The target was a lipocalin family protein from Alistipes sp.

Target sequence: MKKIIAMLCCAAALTWAGCSDDDDTDKVDMSLLTGKWEVTKQYDGELDRWYENFGEASGFVQTIELRTDGTGTEKTIEIYQEQVYTYEYDFTYTVHGKTITMTYEEDEEYPSTGYIEKLTSDELVVASSYEGEDGRTYTDKEYFKRIG

Starting minibinder: MAKLSLRDSPRQLLWKAASYFEEIDKRENGYRSVNLGNHASLELLKDGDEYTVRIKYNPEKLDSEEVEDRLMFVGDALSEIYGRPFTVELEEL

Predicted structure:
């Protein structure tokens, strides 16, 4: 039985809030959405802070694969203190309008929801809103480039 | 895509934890609690020169050995970054 050397990998828990007004009624082109995507940067709305140290040159690669049958896989490879950490998690997903809902195998009771803010042949942007401890609504964003 | 998660890679969890700790001096109580997904939370405390990092978690959902390993990793890394020891605490919900 293979044991992953380090901690479980996860994207932030996200709640859709309808942050884009321009194309809320349009549905997502599923032929564009499916494929393999690599994270290029993330935005933490509560801290107003960007995390941009992604990619092979940074020693931190995070990808998702979205398959046509509604399954997907999240994979992370990180090099830290000369150790390689590899994480792989399977999920299922559904899309309604521009809202994507992802359910991870190890957390089936708590699906994650995001809003597809941008989708082209080479870029995907997912936005998610949540309520902070102060009762205010914050929006996080995750940016991807297509790799397959 | 949780704000913080035990499923985050070690470096991603550390970056986010450090980011919240850097802002802790702007809080009057020197305390911050951040969810680690659905079954745990990370707590950061600064009381004068005494720094604490704690994980509270649901032992029916999460393996205590894996949670402890993450806590020790983050605590050690934060201690190096800030040049003083973090007291590490593990608490079952």

All structures and outcomes here were computed, with nothing measured in a laboratory.

The first candidate changed R to M at position 11, in the binder's first helix, and N to H at position 38, in a loop. Predicted affinity increased. R11 had formed a salt bridge with target E78 and hydrogen bonds to the backbone of S58 and I79. M11 instead packed against E78 and Y80, suggesting that a flexible nonpolar chain suited this site. H38 kept the contact with target Y110 but lost a hydrogen bond to D107. Neither mutation could be credited alone, and both passed into the parent, the best design so far.

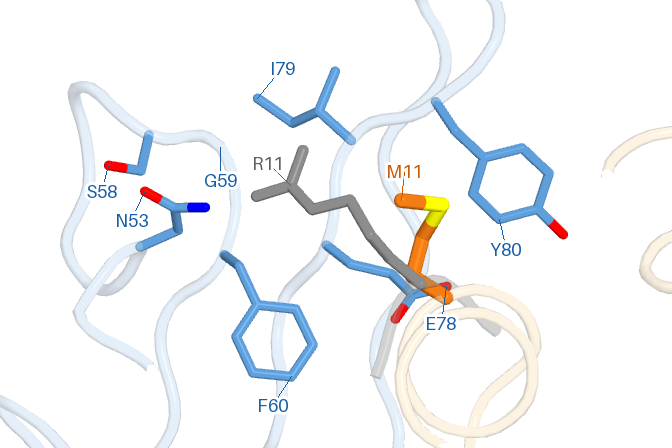
R to M at position 11 near target F60, E78 and Y80, with the old side chain gray, the new one orange and target residues blue. Here and below, any dashes link polar atoms that lie close in one sampled model; the discussion ignores those that don't recur across predictions.

N to T at position 35, in the binder's first strand, left predicted affinity essentially unchanged. The asparagine had only grazed target A12, and the threonine only grazed E133. The parent was retained.

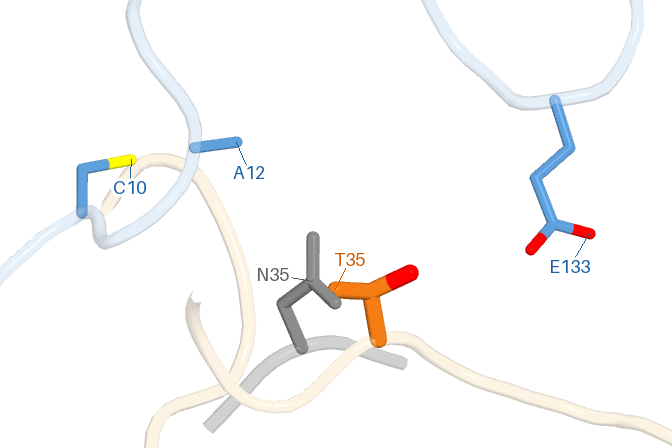
N to T at position 35, with target C10, A12 and E133.

Y to H at position 20, in the first helix, together with R to H at position 70, in the second, was predicted to weaken binding. H20 still lay against target L47, while H70 lost the arginine's faint contact with Y87. A smaller, more polar ring may have covered the leucine less well, though the cause was not isolated. Both were dropped.

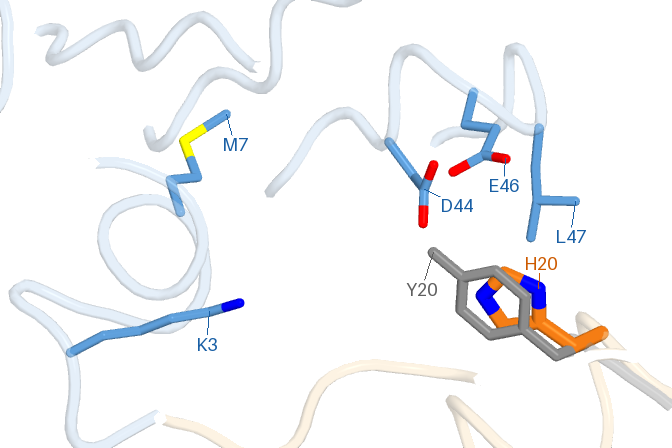
Y to H at position 20, with target D44, E46 and L47.

Y to R at position 20 with E to Q at position 22 was predicted to be harmless. R20 traded packing on target L47 for a salt bridge with D44, while position 22 went from a salt bridge with target R49 to a hydrogen bond. Gains and losses may have cancelled, and the parent stood.

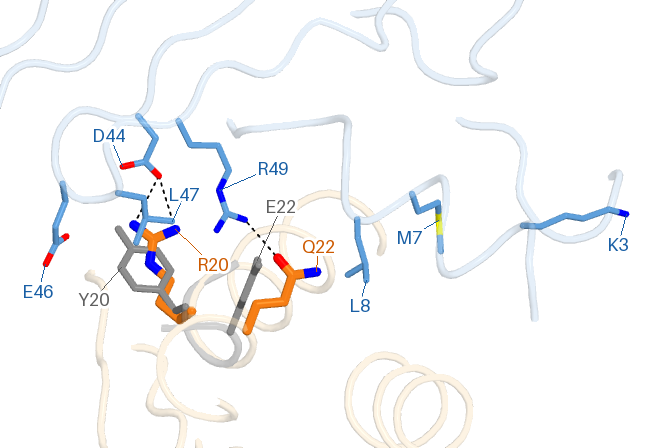
Y to R at position 20 and E to Q at position 22, with target D44, L47 and R49.

With P to I at position 10 and K to Q at position 16, both in the first helix, computed binding fell sharply. P10 had rested on target Y87, whereas K16 had no stable partner. The candidate could not be placed reliably on the target, so there were no new contacts to explain the loss, and it was discarded.

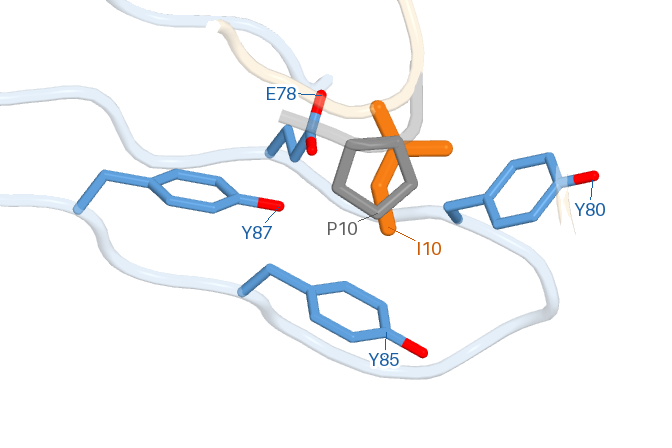
P to I at position 10, with target E78, Y80, Y85 and Y87.

S to N at position 9, just before the first helix, was predicted to be harmful. The serine had hydrogen-bonded to target E78 and packed against Y87. The binder now docked differently, with N9 bonding to the backbone of target N53 and lying against F54 and F60. The larger amide probably did not fit the serine's niche, and S9 was kept.

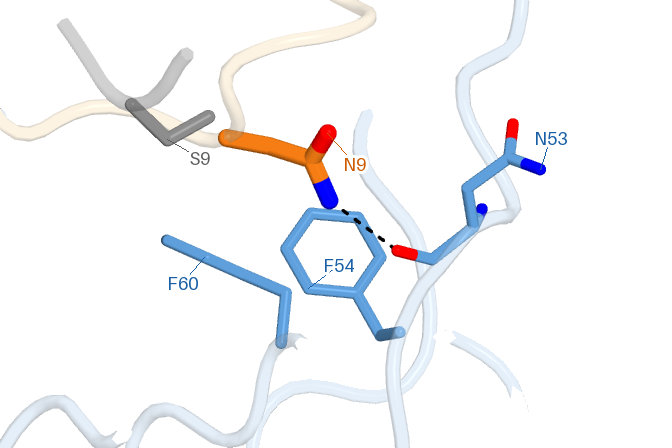
S to N at position 9, with target N53, F54 and F60 and the old binder laid onto the new pose.

D to H at position 8 made no appreciable difference to computed binding. Neither side chain at this loop position held a lasting contact with the target, and the mutation was not adopted.

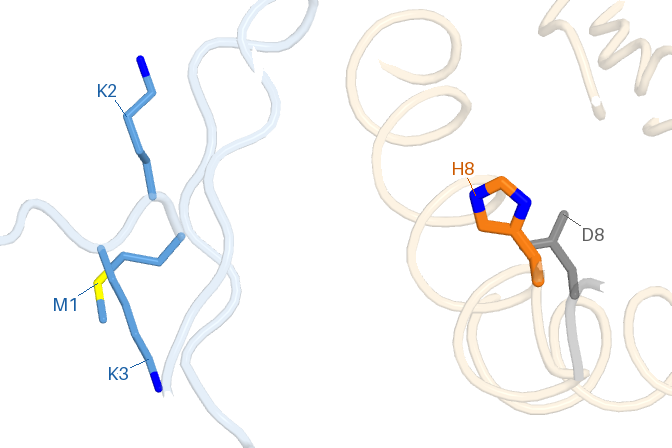
D to H at position 8, with target M1, K2 and K3.

L to M at position 4, in the same loop, was predicted to strengthen binding. Local contacts did not explain this, since the leucine had only brushed target E106 and the methionine had no consistent partner. The effect may have been indirect: the binder shifted, and its K3 gained a salt bridge with target D44 and both packing and a hydrogen bond with Y130. This candidate became the parent.

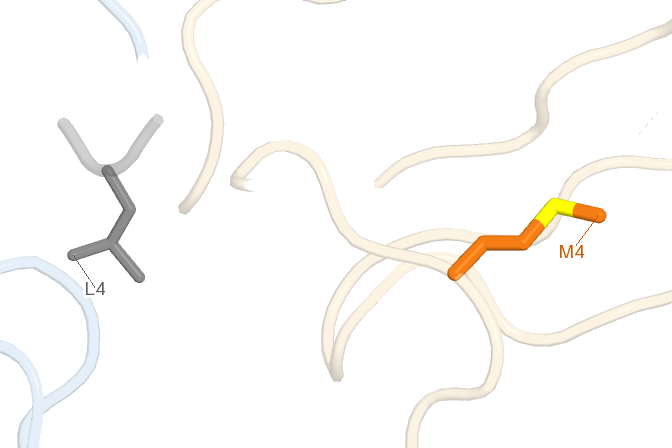
L to M at position 4, with the old binder laid onto the new pose and no target residue near enough to draw.

When P to I at position 10 was paired with E to K at position 80, in the second helix, predicted affinity decreased. I10 exchanged proline's packing on target Y87 for Y80 and Y85, and made backbone hydrogen bonds with E78 and Y87. Binder position 80, previously free of contacts, just reached target Q81. These additions did not account for the decline. Both candidates carrying I10 had fared worse, hinting that rigid proline suited the start of the helix, and the parent was kept.

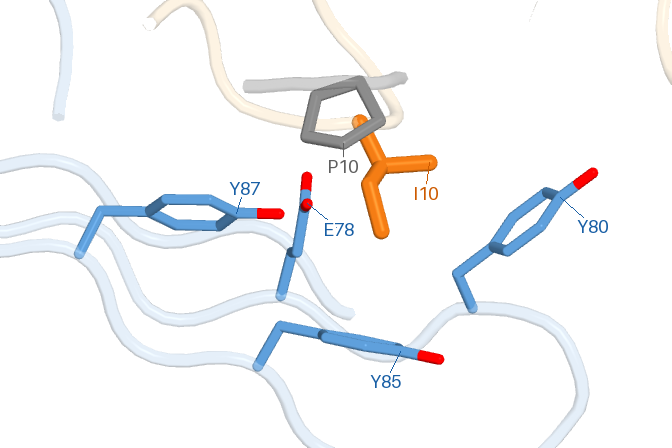
P to I at position 10, with target E78, Y80, Y85 and Y87.

W to N at position 15, in the first helix, was predicted to weaken binding severely. The tryptophan had packed against target N53 and F60, but the asparagine made no lasting contact, and the shifted binder also lost the contacts of its K3. A small amide evidently could not replace the broad indole surface, so W15 stayed.

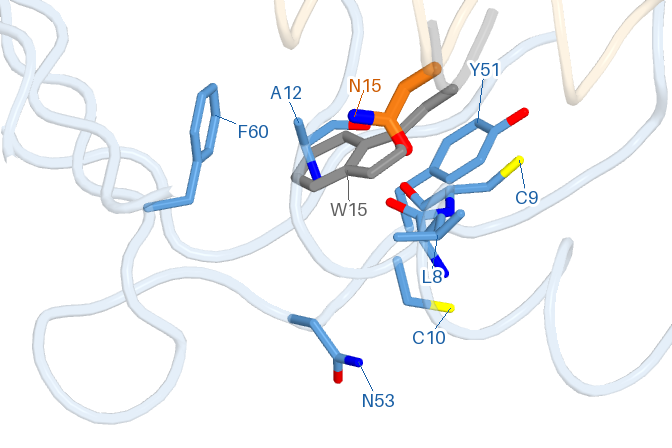
W to N at position 15, with target Y51, N53 and F60.

Y to M at position 20 came next, alongside N to T at position 35, and computed binding went up. M20 preserved the packing on target L47. Where N35 had lacked a partner, T35 made backbone and side-chain hydrogen bonds with target E46 and packed against Y130, while binder K3 lost its hold on D44 and Y130. Threonine alone had been neutral in an earlier parent, so its new contacts may have depended on M20 or M4. Both mutations were carried forward.

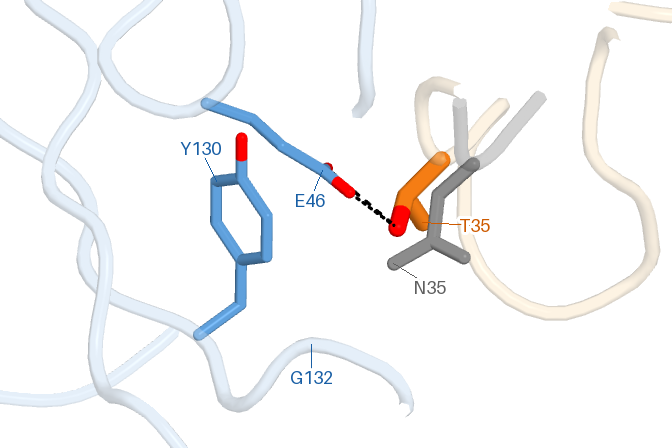
N to T at position 35, with target E46, Y130 and G132 and the old binder laid onto the new pose.

M to R at position 11 with R to K at position 70 lowered predicted affinity greatly. M11 had packed against target F60, E78 and Y80. Arginine restored the salt bridge to E78 and the bonds to the backbone of S58 and I79, but gave up Y80. K70 packed on target Y87, which R70 had only skimmed. Together with the first candidate, this suggested that position 11 was better served by nonpolar packing than by charge, although it never changed alone. The pair was rejected.

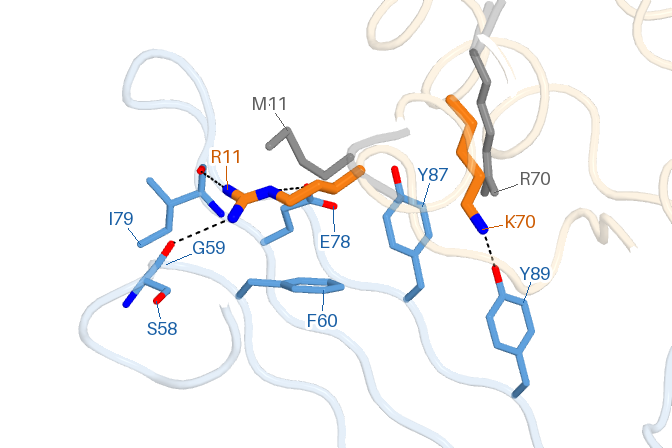
M to R at position 11 and R to K at position 70, with target F60, E78, Y87 and Y89.

Q to E at position 12 and K to E at position 16, both in the first helix, were predicted to be very harmful. Q12 had lain against target F60, and K16 by now formed a salt bridge with D44 and packed on L47 and Y51. No dependable pose emerged. Added negative charge plausibly repelled this acidic target, especially at D44, and neither mutation was kept.

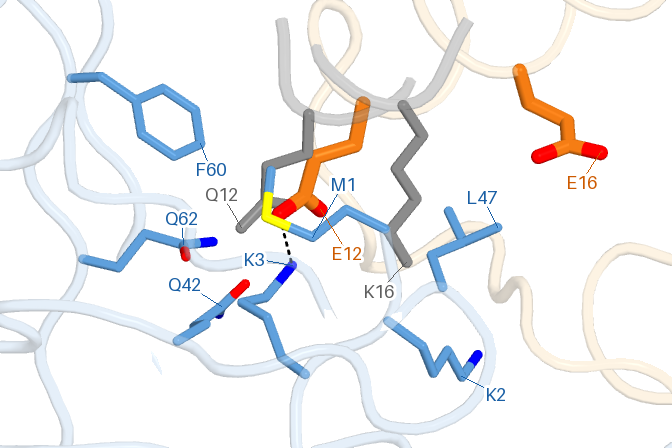
Q to E at position 12 and K to E at position 16, with target Q42, L47, F60 and Q62.

After S to R at position 5, computed binding stayed about level. This loop serine had packed on target Y89 and made a backbone hydrogen bond with E106. Arginine engaged Y87 and Y89 instead, while binder S9 lost its contacts with E78 and Y87. The exchange appeared even, and the parent remained.

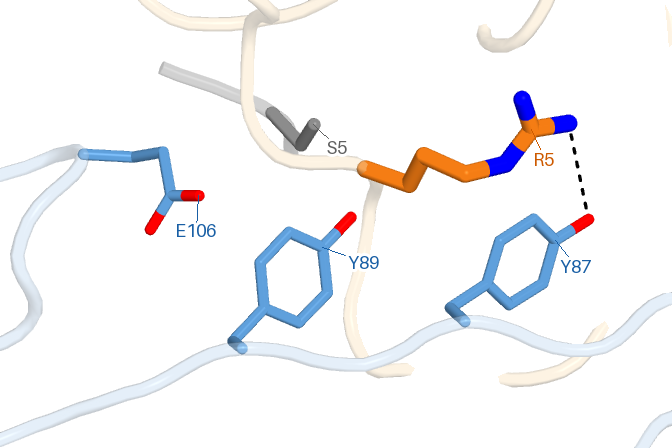
S to R at position 5, with target Y87, Y89 and E106.

R to Y at position 70 was predicted to be neutral. Like the arginine, the tyrosine made only glancing contact with target Y87, and it was not adopted.

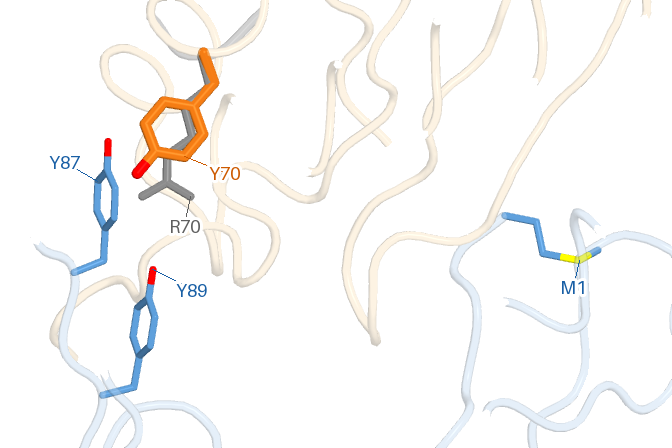
R to Y at position 70, with target Y87 and Y89.

The best design thus carried M4, M11, M20, T35 and H38. Its interface was confidently modelled, and its predicted affinity was far above that of the starting binder.

Final sequence: MAKMSLRDSPMQLLWKAASMFEEIDKRENGYRSVTLGHHASLELLKDGDEYTVRIKYNPEKLDSEEVEDRLMFVGDALSEIYGRPFTVELEEL

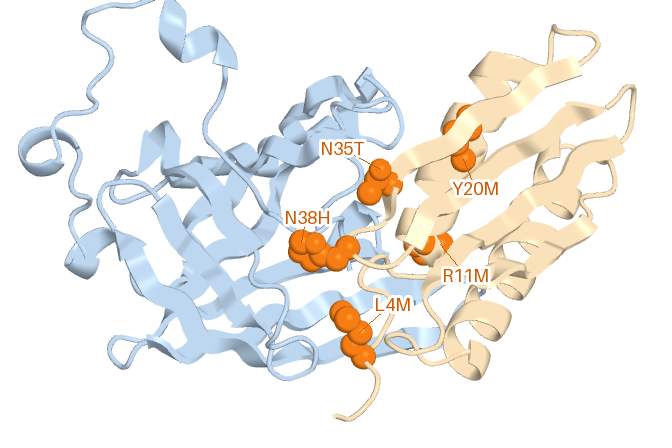
The final complex, with the target pale blue, the binder pale orange and the side chains that differ from the start as orange spheres.

Overall, the predictions favored a first helix that covered the target's aromatic and nonpolar side chains: proline at position 10 on Y87, methionine at 11 on F60 and Y80, a large aromatic at 15 on Y51, N53, F54 and F60, and methionine at 20 on L47. Around this core they favored polar partners for the target's acids, with a small serine at 9 for E78, lysine at 16 for D44 and threonine at 35 for E46. Methionine was preferred at 4, and H38 lay on target Y110. Only positions 4, 9 and 15 had their preferences shown by single mutations, while 5, 8 and 70 each tolerated one. The changes to avoid were a small polar residue at 15, a larger amide at 9 and, on the evidence of paired mutations, isoleucine at 10, arginine at 11, histidine at 20 and acids at 12 and 16.